Biochemist: The target is an anti-sigma regulatory factor (Ser/Thr protein kinase) from Nonomuraea maritima: MTSSPGPWPINDDLTVLRARVLDYATRAGLSSQRAEDLMLSVSEAAANVLEHGGGHGTVRVWLDRGDVVVDITDTHGVLAPHHARRQRPPDDARRGFGLWLMRQMCDDISIDQRPGCSRLRLRMSLPS

The starting nanobody, numbered sequentially along its chain, is: EVQLVESGGGLVQAGGSLRLSCVASGITDKSGPRAWYRQPPGNERDWVATILGRHTFYADSVKGRFTVSRDNAKNTLYLQMNSLEPEDTATYYCWDNAAKIWGQGTLVTVSS

This is the structural model for those sequences.
């Protein structure tokens, strides 16, 4: 794990993306449970990109001062920062359900919204 | 074809127990979250419980009484409901977040 891989394109079949995230997270030092948590969170984020804005986006992973960091970028900019702060799942499961789950499973999630682009950032701390 | 089919609903007295099942067919992506919701008569659909990977989550009104579990080999989601109260009366729905589909629902009626 000597260089930052990617960015990885988000394709209709998420199997390769899930395997790549799980492998990276495991090799970076996350426990198998935490690596699975991150992989599942990225899978939900990627599925949202495919559903919402023409299905275009990328995933980038790296290490930042003891954290595994994942950026999921979508080219339509439809996610806003308040979507990441929900305290419970929405009563209508079709909207925001995956973001609530990511918040429960990751150490931190945040959204940075720019013209024509949304970036969801997930963080998972490595064990000390 | 992707389907969710709930079963196990029925009439039960307050204080009783009931186990619901939700069998999924045609779902190729088994890594997504699955959830139980309920719709009381004349009311909106409310979240009950969610399972994703090893994690389970519950609405406050059911914590300690309901248990969600999953058998991935059988592609089946379960809801064990104990200490049932009349306010638990509802149609219970299974939701698969990956496929974005609901089941048909199974009615639970809790009599006093």
């Amino acid at each position: 794990m000597t260089s930052s891989p990617g960015p990885w394109p988000i394709n209709d079949d998420l199997t390769v993306l899930r395997a790549r995230v799980l492998d990276y997270a495991t090799r970076a030092g996350l426990s198998s449970q935490r690596a699975e948590d991150l992989m599942l969170s990225v899978s939900e984020a990627a599925a949202n990109v495919l559903e919402h804005g023409g299905g275009h986006g990328t995933v980038r992973v790296w290490l930042d001062r003891g954290d595994v960091v994942v950026d999921i970028t979508d080219t339509h900019g439809v996610l806003a920062p308040h979507h990441a702060r929900r305290q419970r799942p929405p009563d209508d499961a079709r909207r925001g359900f995956g973001l609530w789950l990511m918040r429960q499973m990751c150490d931190d999630i945040s959204i940075d919204q720019r013209p024509g682009c949304s970036r969801l950032r997930l963080r998972m701390s490595l064990p000390s | 074809e992707v389907q969710l089919v709930e079963s196990g609903g029925g009439l039960v007295q307050a204080g009783g127990s009931l186990r619901l099942s939700c069998v999924a067919s045609g779902i190729t992506d088994k890594s997504g979250p699955r959830a139980w919701y309920r719709q009381p008569p004349g009311n909106e659909r409310d979240w009950v419980a969610t399972i994703l990977g090893r994690h389970t989550f519950y609405a406050d009104s059911v914590k300690g009484r309901f248990t969600v579990s999953r058998d991935n080999a059988k592609n089946t989601l379960y809801l064990q409901m104990n200490s049932l109260e009349p306010e638990d009366t509802a149609t219970y729905y299974c939701w698969d977040n990956a496929a974005k589909i609901w089941g048909q629902g199974t009615l639970v009626t809790v009599s006093s």

Structural biologist: Every structure and binding effect here is computed, not measured.

Biochemist: What do the binder mutations Gly32Lys and Phe57Met together do to affinity?

Structural biologist: They sharply reduce predicted affinity, so the starting design remains the parent. In it, Gly32 in CDR1 only grazes target Glu44, while Phe57 in CDR2 rests against target Trp100, Leu101 and Gln104. Losing that ring may hurt, but the variant cannot be placed reliably, and neither mutation can be singled out.

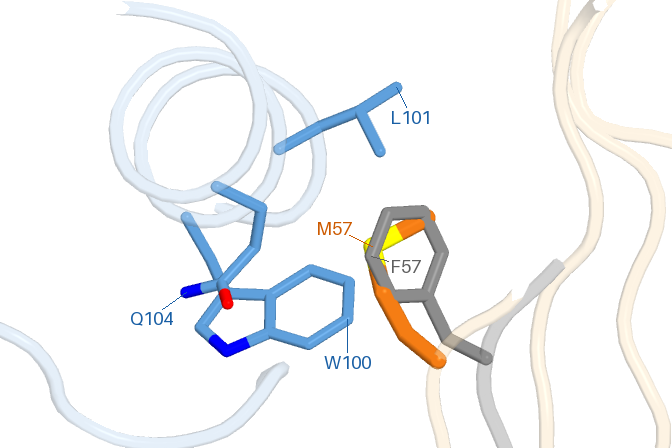
Phe57Met with target Trp100, Leu101 and Gln104, showing the old side chain in gray, the new in orange and target residues in blue. The close-ups each come from a single predicted structure, whose polar contacts are dashed; the description keeps to bonds found in a majority of the models.

Biochemist: Does Arg54Lys, in CDR2, tend to improve or spoil binding?

Structural biologist: It tends to spoil it in the model. Arginine lies against target Gln33 and forms a salt bridge with target Asp37. Lysine keeps the charge but loses the bridge and hardly reaches Gln33, suggesting that arginine's broad guanidinium group matters.

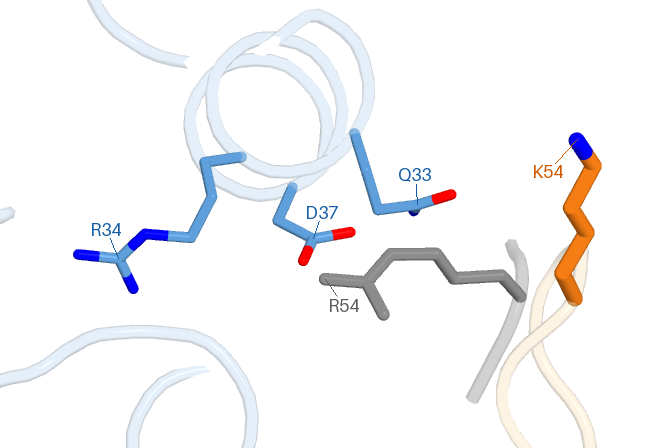
Arg54Lys with target Gln33, Arg34 and Asp37.

Biochemist: Is Arg54Gln with Phe57Leu, Asn97Tyr and Lys100Asn a gain-of-affinity combination?

Structural biologist: No, predicted affinity falls steeply. The set removes the binder's Arg54 salt bridge and Phe57 ring. In CDR3, it also replaces Asn97, which hydrogen-bonds to target Glu44, and Lys100, which pairs with target Glu51. No dependable complex emerges to show which loss matters most.

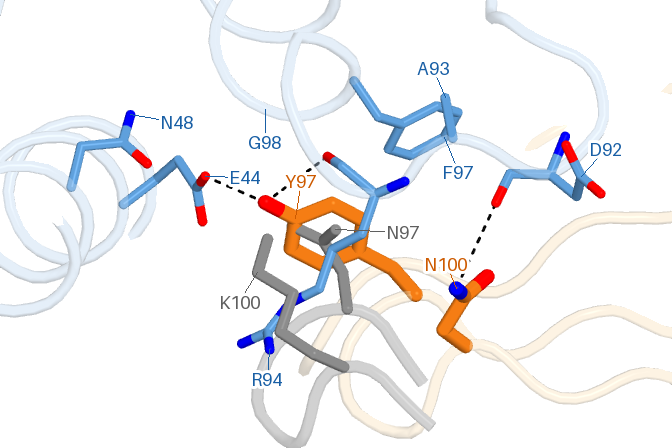
Asn97Tyr and Lys100Asn with target Glu44, Asn48 and Phe97 among the residues drawn.

Biochemist: What does Gly53Tyr do to affinity?

Structural biologist: It leaves predicted affinity about the same, and the parent stays. This CDR2 glycine just brushes target Leu40, whereas tyrosine settles against target Glu36. That gain may be offset in CDR1, where binder Asp29 loses its salt bridge to target Arg18 and binder Pro33 slips off target Glu44 and Phe97.

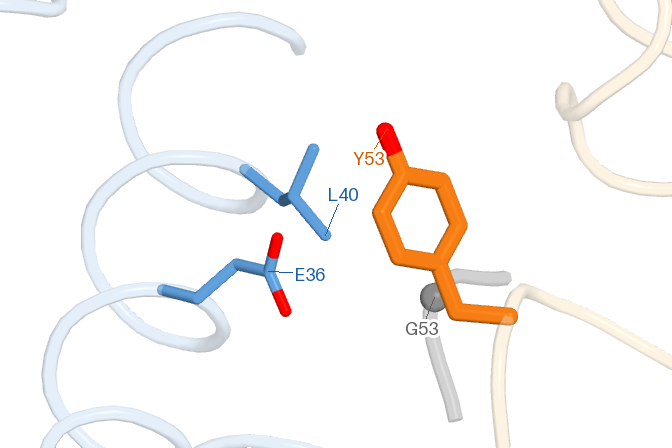
Gly53Tyr with target Glu36 and Leu40.

Biochemist: Do Asp29Arg, Thr50Val, Phe57Leu and Asn97Leu together help or harm binding?

Structural biologist: They harm it badly in the prediction. Asp29Arg puts a positive charge where the parent pairs with target Arg18, and Asn97Leu cannot keep the hydrogen bond to target Glu44. The other mutations alter CDR2 residues lying against target Leu101. Any could contribute, and the variant's position is too uncertain to say more.

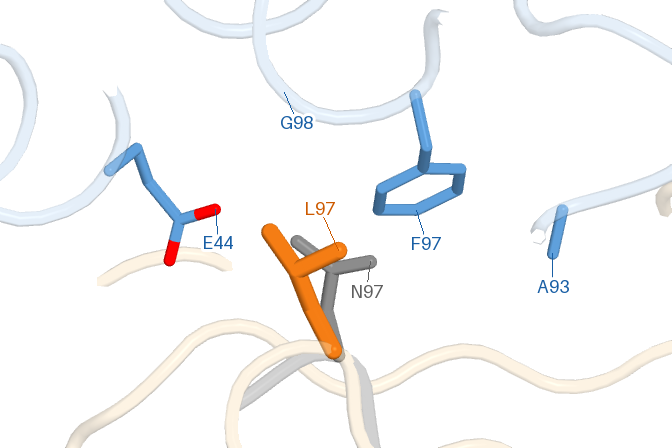
Asn97Leu, laid onto the parent's pose, with target Glu44, Ala93, Phe97 and Gly98.

Biochemist: Is His55Met, in CDR2, a gain-of-affinity mutation?

Structural biologist: No, it reduces computed affinity. Histidine hydrogen-bonds to target Asp37 and touches target Met105. Methionine keeps the hydrophobic contact but has no side-chain donor for the carboxylate, which probably explains the drop.

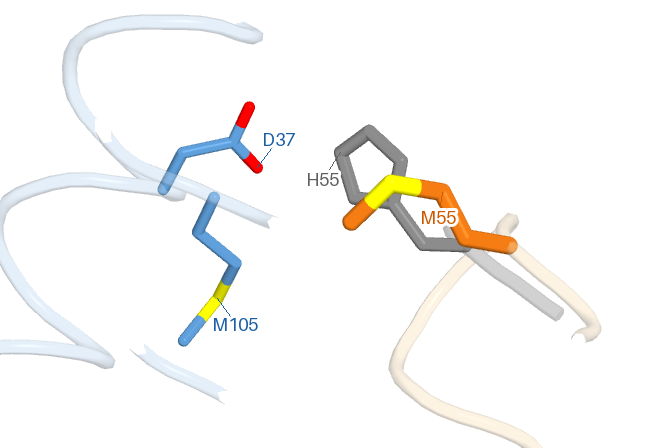
His55Met with target Asp37 and Met105.

Biochemist: What does His55Asn do to affinity?

Structural biologist: It raises predicted affinity, and this becomes the parent. Asparagine retains both the hydrogen bond to target Asp37 and the contact with target Met105, while binder Arg54 gains hydrogen bonds to target Ser32. Taken with methionine, this suggests the position needs a donor, and a compact one may leave its neighbor better placed.

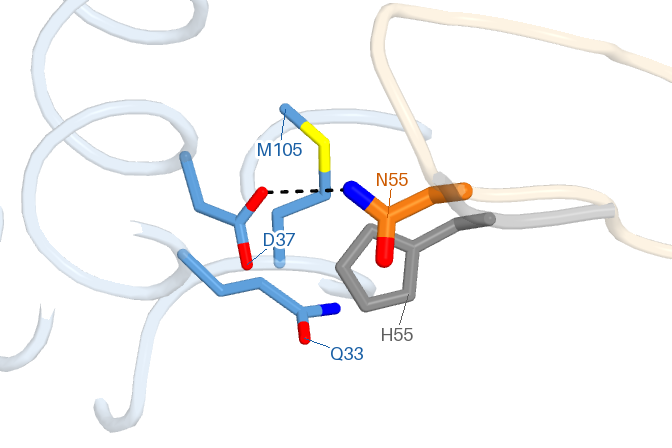
His55Asn with target Gln33, Asp37 and Met105.

Biochemist: Does Leu52Ile, in CDR2, improve or spoil binding?

Structural biologist: It seems to do neither in the model, so leucine stays. Both isomers sit against target Leu40 and Met105. Isoleucine also reaches target Leu101, but binder Thr50 lets go of that residue, which looks like an even trade.

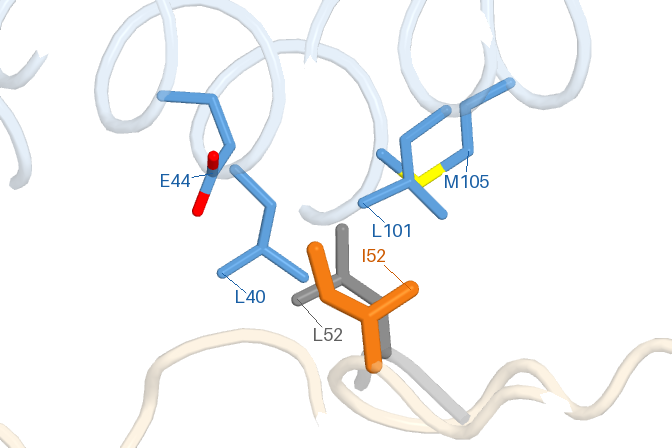
Leu52Ile with target Leu40, Glu44, Leu101 and Met105.

Biochemist: Is Gly53Thr with Asn97Ile a gain-of-affinity pair?

Structural biologist: No, the predicted loss is large. Isoleucine cannot reproduce binder Asn97's hydrogen bond to target Glu44, and threonine adds a branched side chain where glycine skims target Leu40. With no trustworthy arrangement of the complex, either could be responsible.

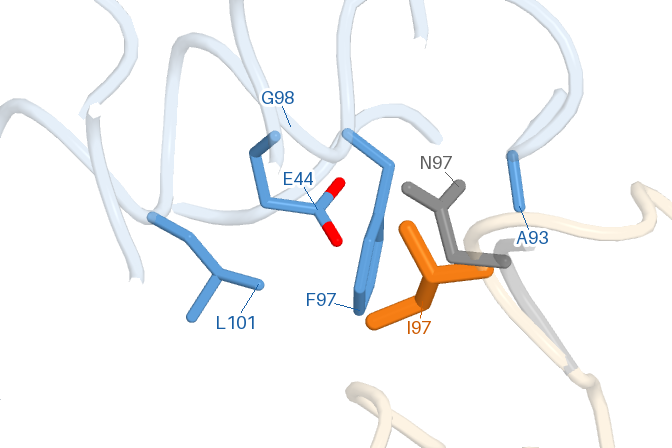
Asn97Ile, laid onto the parent's pose, with target Glu44, Phe97 and Leu101 among the residues drawn.

Biochemist: What does Gly53Val alone do to affinity?

Structural biologist: It greatly reduces computed affinity. Valine finds no lasting partner, binder Pro33 leaves target Glu44 and Phe97, and binder Thr50 leaves target Leu101. Tyrosine is tolerated here, so size is an unlikely cause. Valine, like threonine, branches right beside the backbone and may distort the loop, though the contacts cannot establish that.

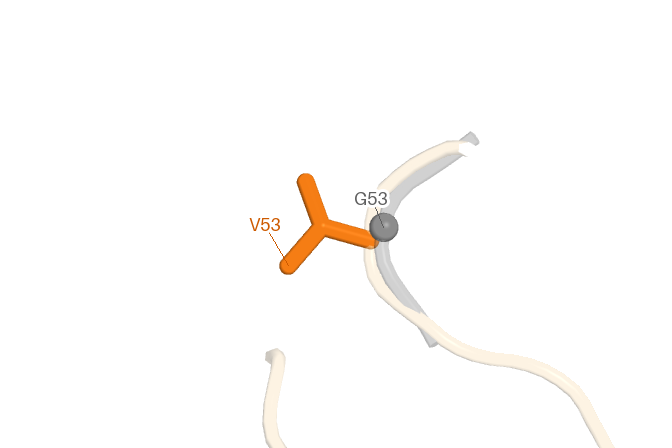
Gly53Val, with the old binder laid onto the new pose and no target residue near enough to draw.

Biochemist: Does Pro33His, in CDR1, tend to strengthen or weaken binding?

Structural biologist: It strengthens predicted binding and is carried forward. Proline simply rests against target Glu44, Phe97 and Leu101. Histidine keeps the hydrophobic contacts and hydrogen-bonds to Glu44 through both side chain and backbone. Proline can donate neither bond, so satisfying this carboxylate is a plausible source of the gain.

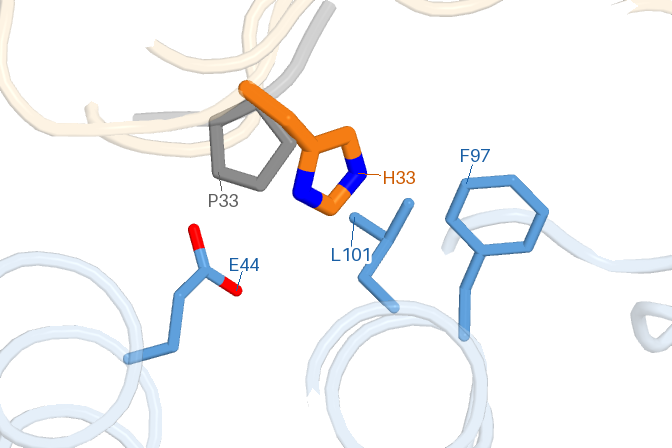
Pro33His with target Glu44, Phe97 and Leu101.

Biochemist: Do Gly32Lys and Leu52Pro bring a gain in affinity?

Structural biologist: No, predicted affinity drops heavily. Lysine scarcely touches target Ser43, and proline keeps target Met105 but gives up target Leu40. Binder His33 also loses its backbone bond to target Glu44. Both mutations restrict the backbone, so either might disturb its loop.

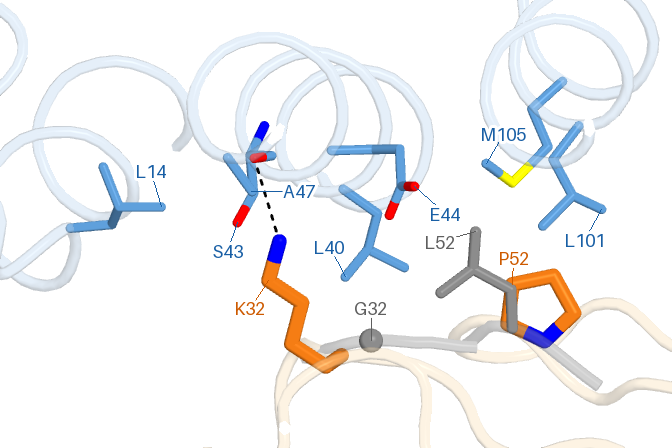
Leu52Pro and Gly32Lys with target Leu40, Ser43, Glu44 and Met105 among the residues drawn.

Biochemist: What does Lys100Arg do to affinity?

Structural biologist: It reduces it in the model. Either side chain forms a salt bridge with target Glu51, so the local contact does not explain this. The cost may lie elsewhere: binder His33 loses its backbone bond to target Glu44, and framework Trp102 of the binder leaves target Ala93.

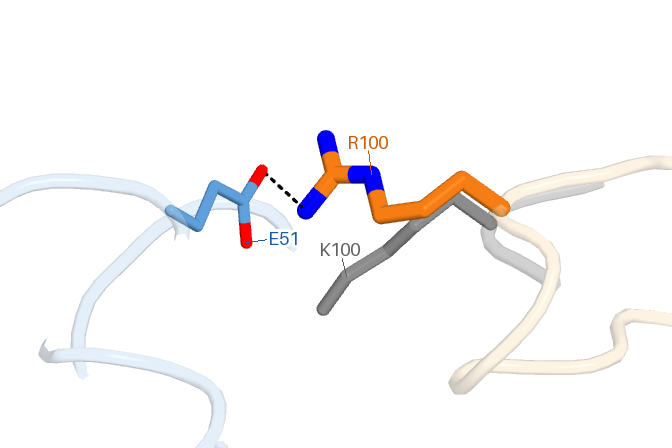
Lys100Arg with target Glu51.

Biochemist: Do Ser31Asn, Thr50Leu, Arg54Lys and Phe57Tyr together improve or spoil binding?

Structural biologist: They spoil predicted binding severely. In CDR1, binder Ser31's hydrogen bond to target Arg18 disappears. Lysine loses Arg54's bonds to target Ser32 and its salt bridge, now with target Glu36. Binder Leu50 and Tyr57 keep most of their predecessors' packing. The polar losses look the likelier cause, and Arg54Lys is unfavorable alone, but this trial cannot divide the blame.

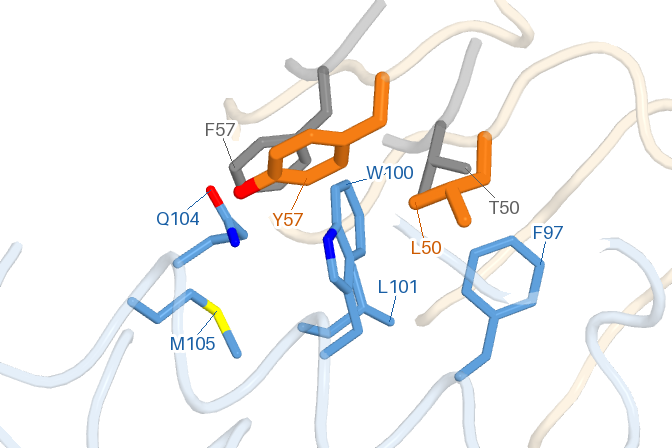
Phe57Tyr and Thr50Leu with target Phe97, Trp100, Leu101, Gln104 and Met105.

Biochemist: Is Leu52Ile a gain-of-affinity mutation now that the parent has His33?

Structural biologist: No, computed affinity is essentially unchanged, and the parent stands. Isoleucine keeps target Leu40 and Met105 and adds target Glu44, while binder His33 loses its backbone bond to that glutamate. Either isomer seems to suit this hydrophobic spot.

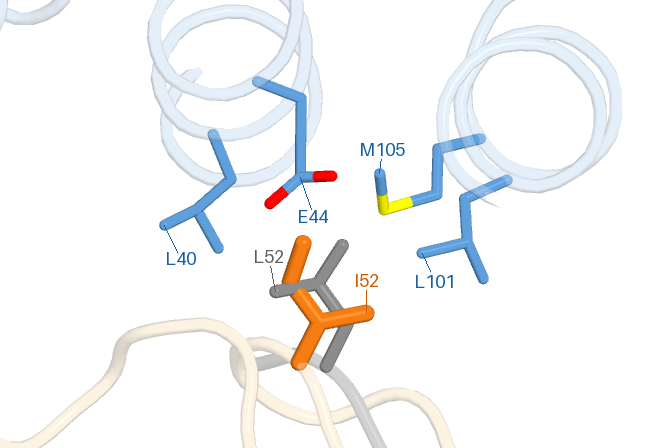
Leu52Ile with target Leu40, Glu44, Leu101 and Met105.

Biochemist: What does His33Ala do to affinity?

Structural biologist: It lowers predicted affinity. Alanine still touches target Leu101, but the hydrogen bonds to target Glu44 and this position's contact with target Phe97 are gone. Binder Ala35 and Tyr37 pick up Phe97, apparently without making up the difference. That supports a need for a larger, polar side chain here.

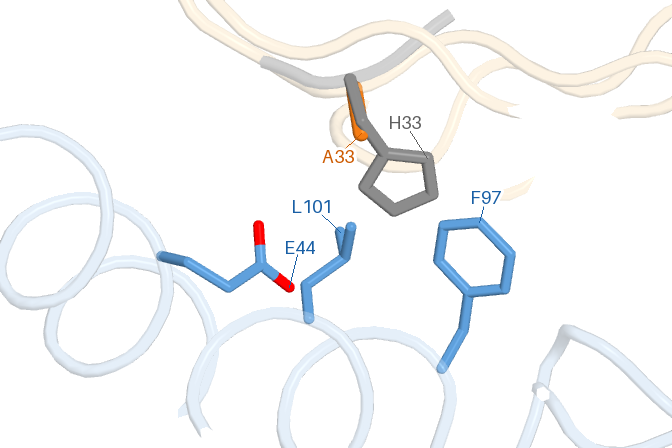
His33Ala with target Glu44, Phe97 and Leu101.

Biochemist: Do Ser31Arg and Arg54Tyr help or harm binding?

Structural biologist: They harm it, by prediction. Binder Arg31 forms a salt bridge with target Glu36 but abandons serine's bond to target Arg18. Binder Tyr54 leans on Glu36 without arginine's salt bridge or bonds to target Ser32. Moving the charge between loops apparently does not repay those losses, though neither mutation is isolated.

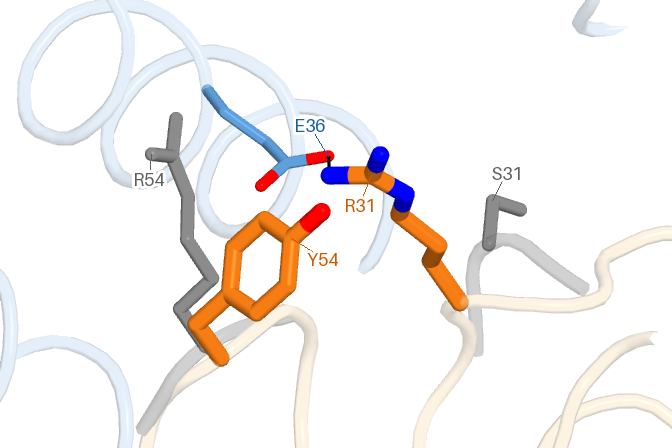
Ser31Arg and Arg54Tyr with target Glu36, the old binder laid onto the new pose.

Biochemist: Is Ser31Leu with His33Arg, Leu52Ile and Lys100Arg a gain-of-affinity combination?

Structural biologist: Yes, predicted affinity improves, and the whole set enters the parent. Binder Leu31 trades target Arg18 for packing against target Glu36 and Leu40. Binder Arg33 forms a salt bridge with target Glu44 while still lying on target Phe97 and Leu101. Binder Ile52 extends to Glu44 and Leu101, and binder Arg100 keeps target Glu51. Alone, Leu52Ile is neutral and Lys100Arg unfavorable, which points toward the CDR1 mutations, although they may act jointly with the others.

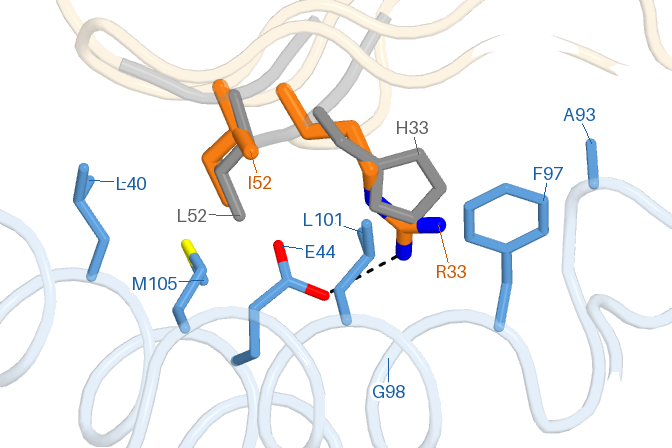
His33Arg and Leu52Ile with target Leu40, Glu44, Phe97, Leu101 and Met105 among the residues drawn.

Biochemist: What do Asp29Tyr and Leu31Val do to affinity?

Structural biologist: They raise predicted affinity, and both are kept. Tyrosine gives up aspartate's salt bridge with target Arg18, but lies against Arg18 and target Leu40 and hydrogen-bonds to target Ser43. Valine makes only light contact with target Glu36, Met39 and Leu40, perhaps leaving room for the ring. Binder Arg33 leaves target Phe97 and gains a salt bridge with target Asp92, which binder Tyr37 also hydrogen-bonds. The credit belongs to the pair.

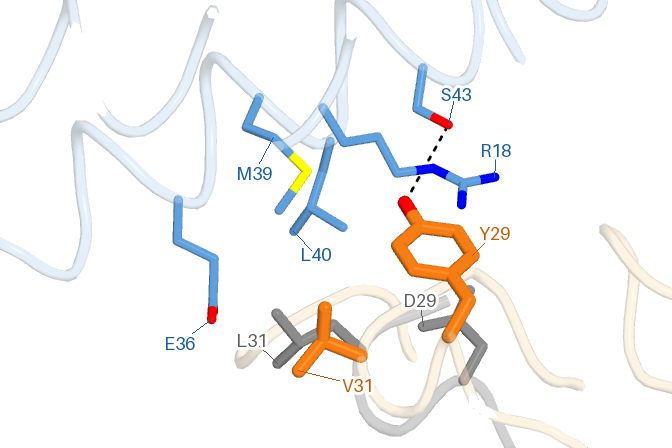
Leu31Val and Asp29Tyr with target Arg18, Glu36, Met39, Leu40 and Ser43.

Biochemist: Which design comes out best overall?

Structural biologist: That one, carrying Asp29Tyr, Ser31Val, Pro33Arg, Leu52Ile, His55Asn and Lys100Arg relative to the start. It is predicted to bind far better, with a confidently modelled interface. Its sequence is: EVQLVESGGGLVQAGGSLRLSCVASGITYKVGRRAWYRQPPGNERDWVATIIGRNTFYADSVKGRFTVSRDNAKNTLYLQMNSLEPEDTATYYCWDNAARIWGQGTLVTVSS

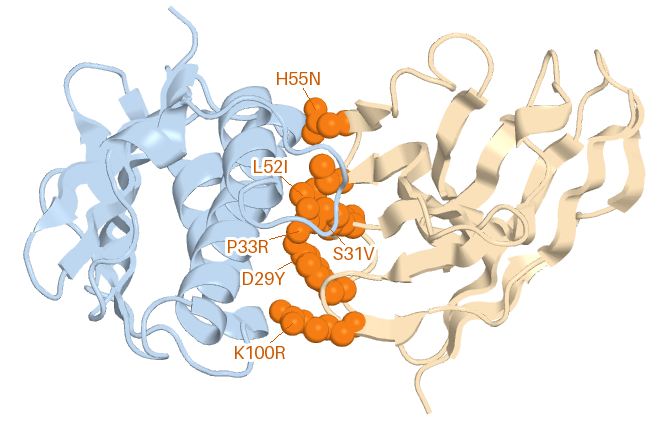
The final complex, with the target pale blue, the binder pale orange and side chains that differ from the start as orange spheres.

Biochemist: What does this target want from a binder?

Structural biologist: The predictions favor hydrophobic packing on its helices, with donors and positive charges for the surrounding acids. Binder position 52 suits leucine or isoleucine against target Leu40 and Met105, while binder Phe57 covers target Trp100, Leu101 and Gln104. Position 33 favors histidine or arginine facing target Glu44, position 55 asparagine facing target Asp37, and position 54 arginine near target Gln33. A positive residue at 100 pairs with target Glu51, and tyrosine at 29, alongside valine at 31, spans target Arg18, Leu40 and Ser43. In the final model, binder Tyr37, Trp47, Thr50, Tyr58 and Asp60 also hold the target loop from Arg88 to Ala93, though no trial isolates their contribution.

The predictions argue against alanine at binder position 33, methionine at 55, lysine at 54 and valine at 53, where glycine is the safer choice. Replacing binder Gly32, Phe57 or Asn97 also calls for caution, although those changes fare poorly only as parts of combinations and are never tried alone.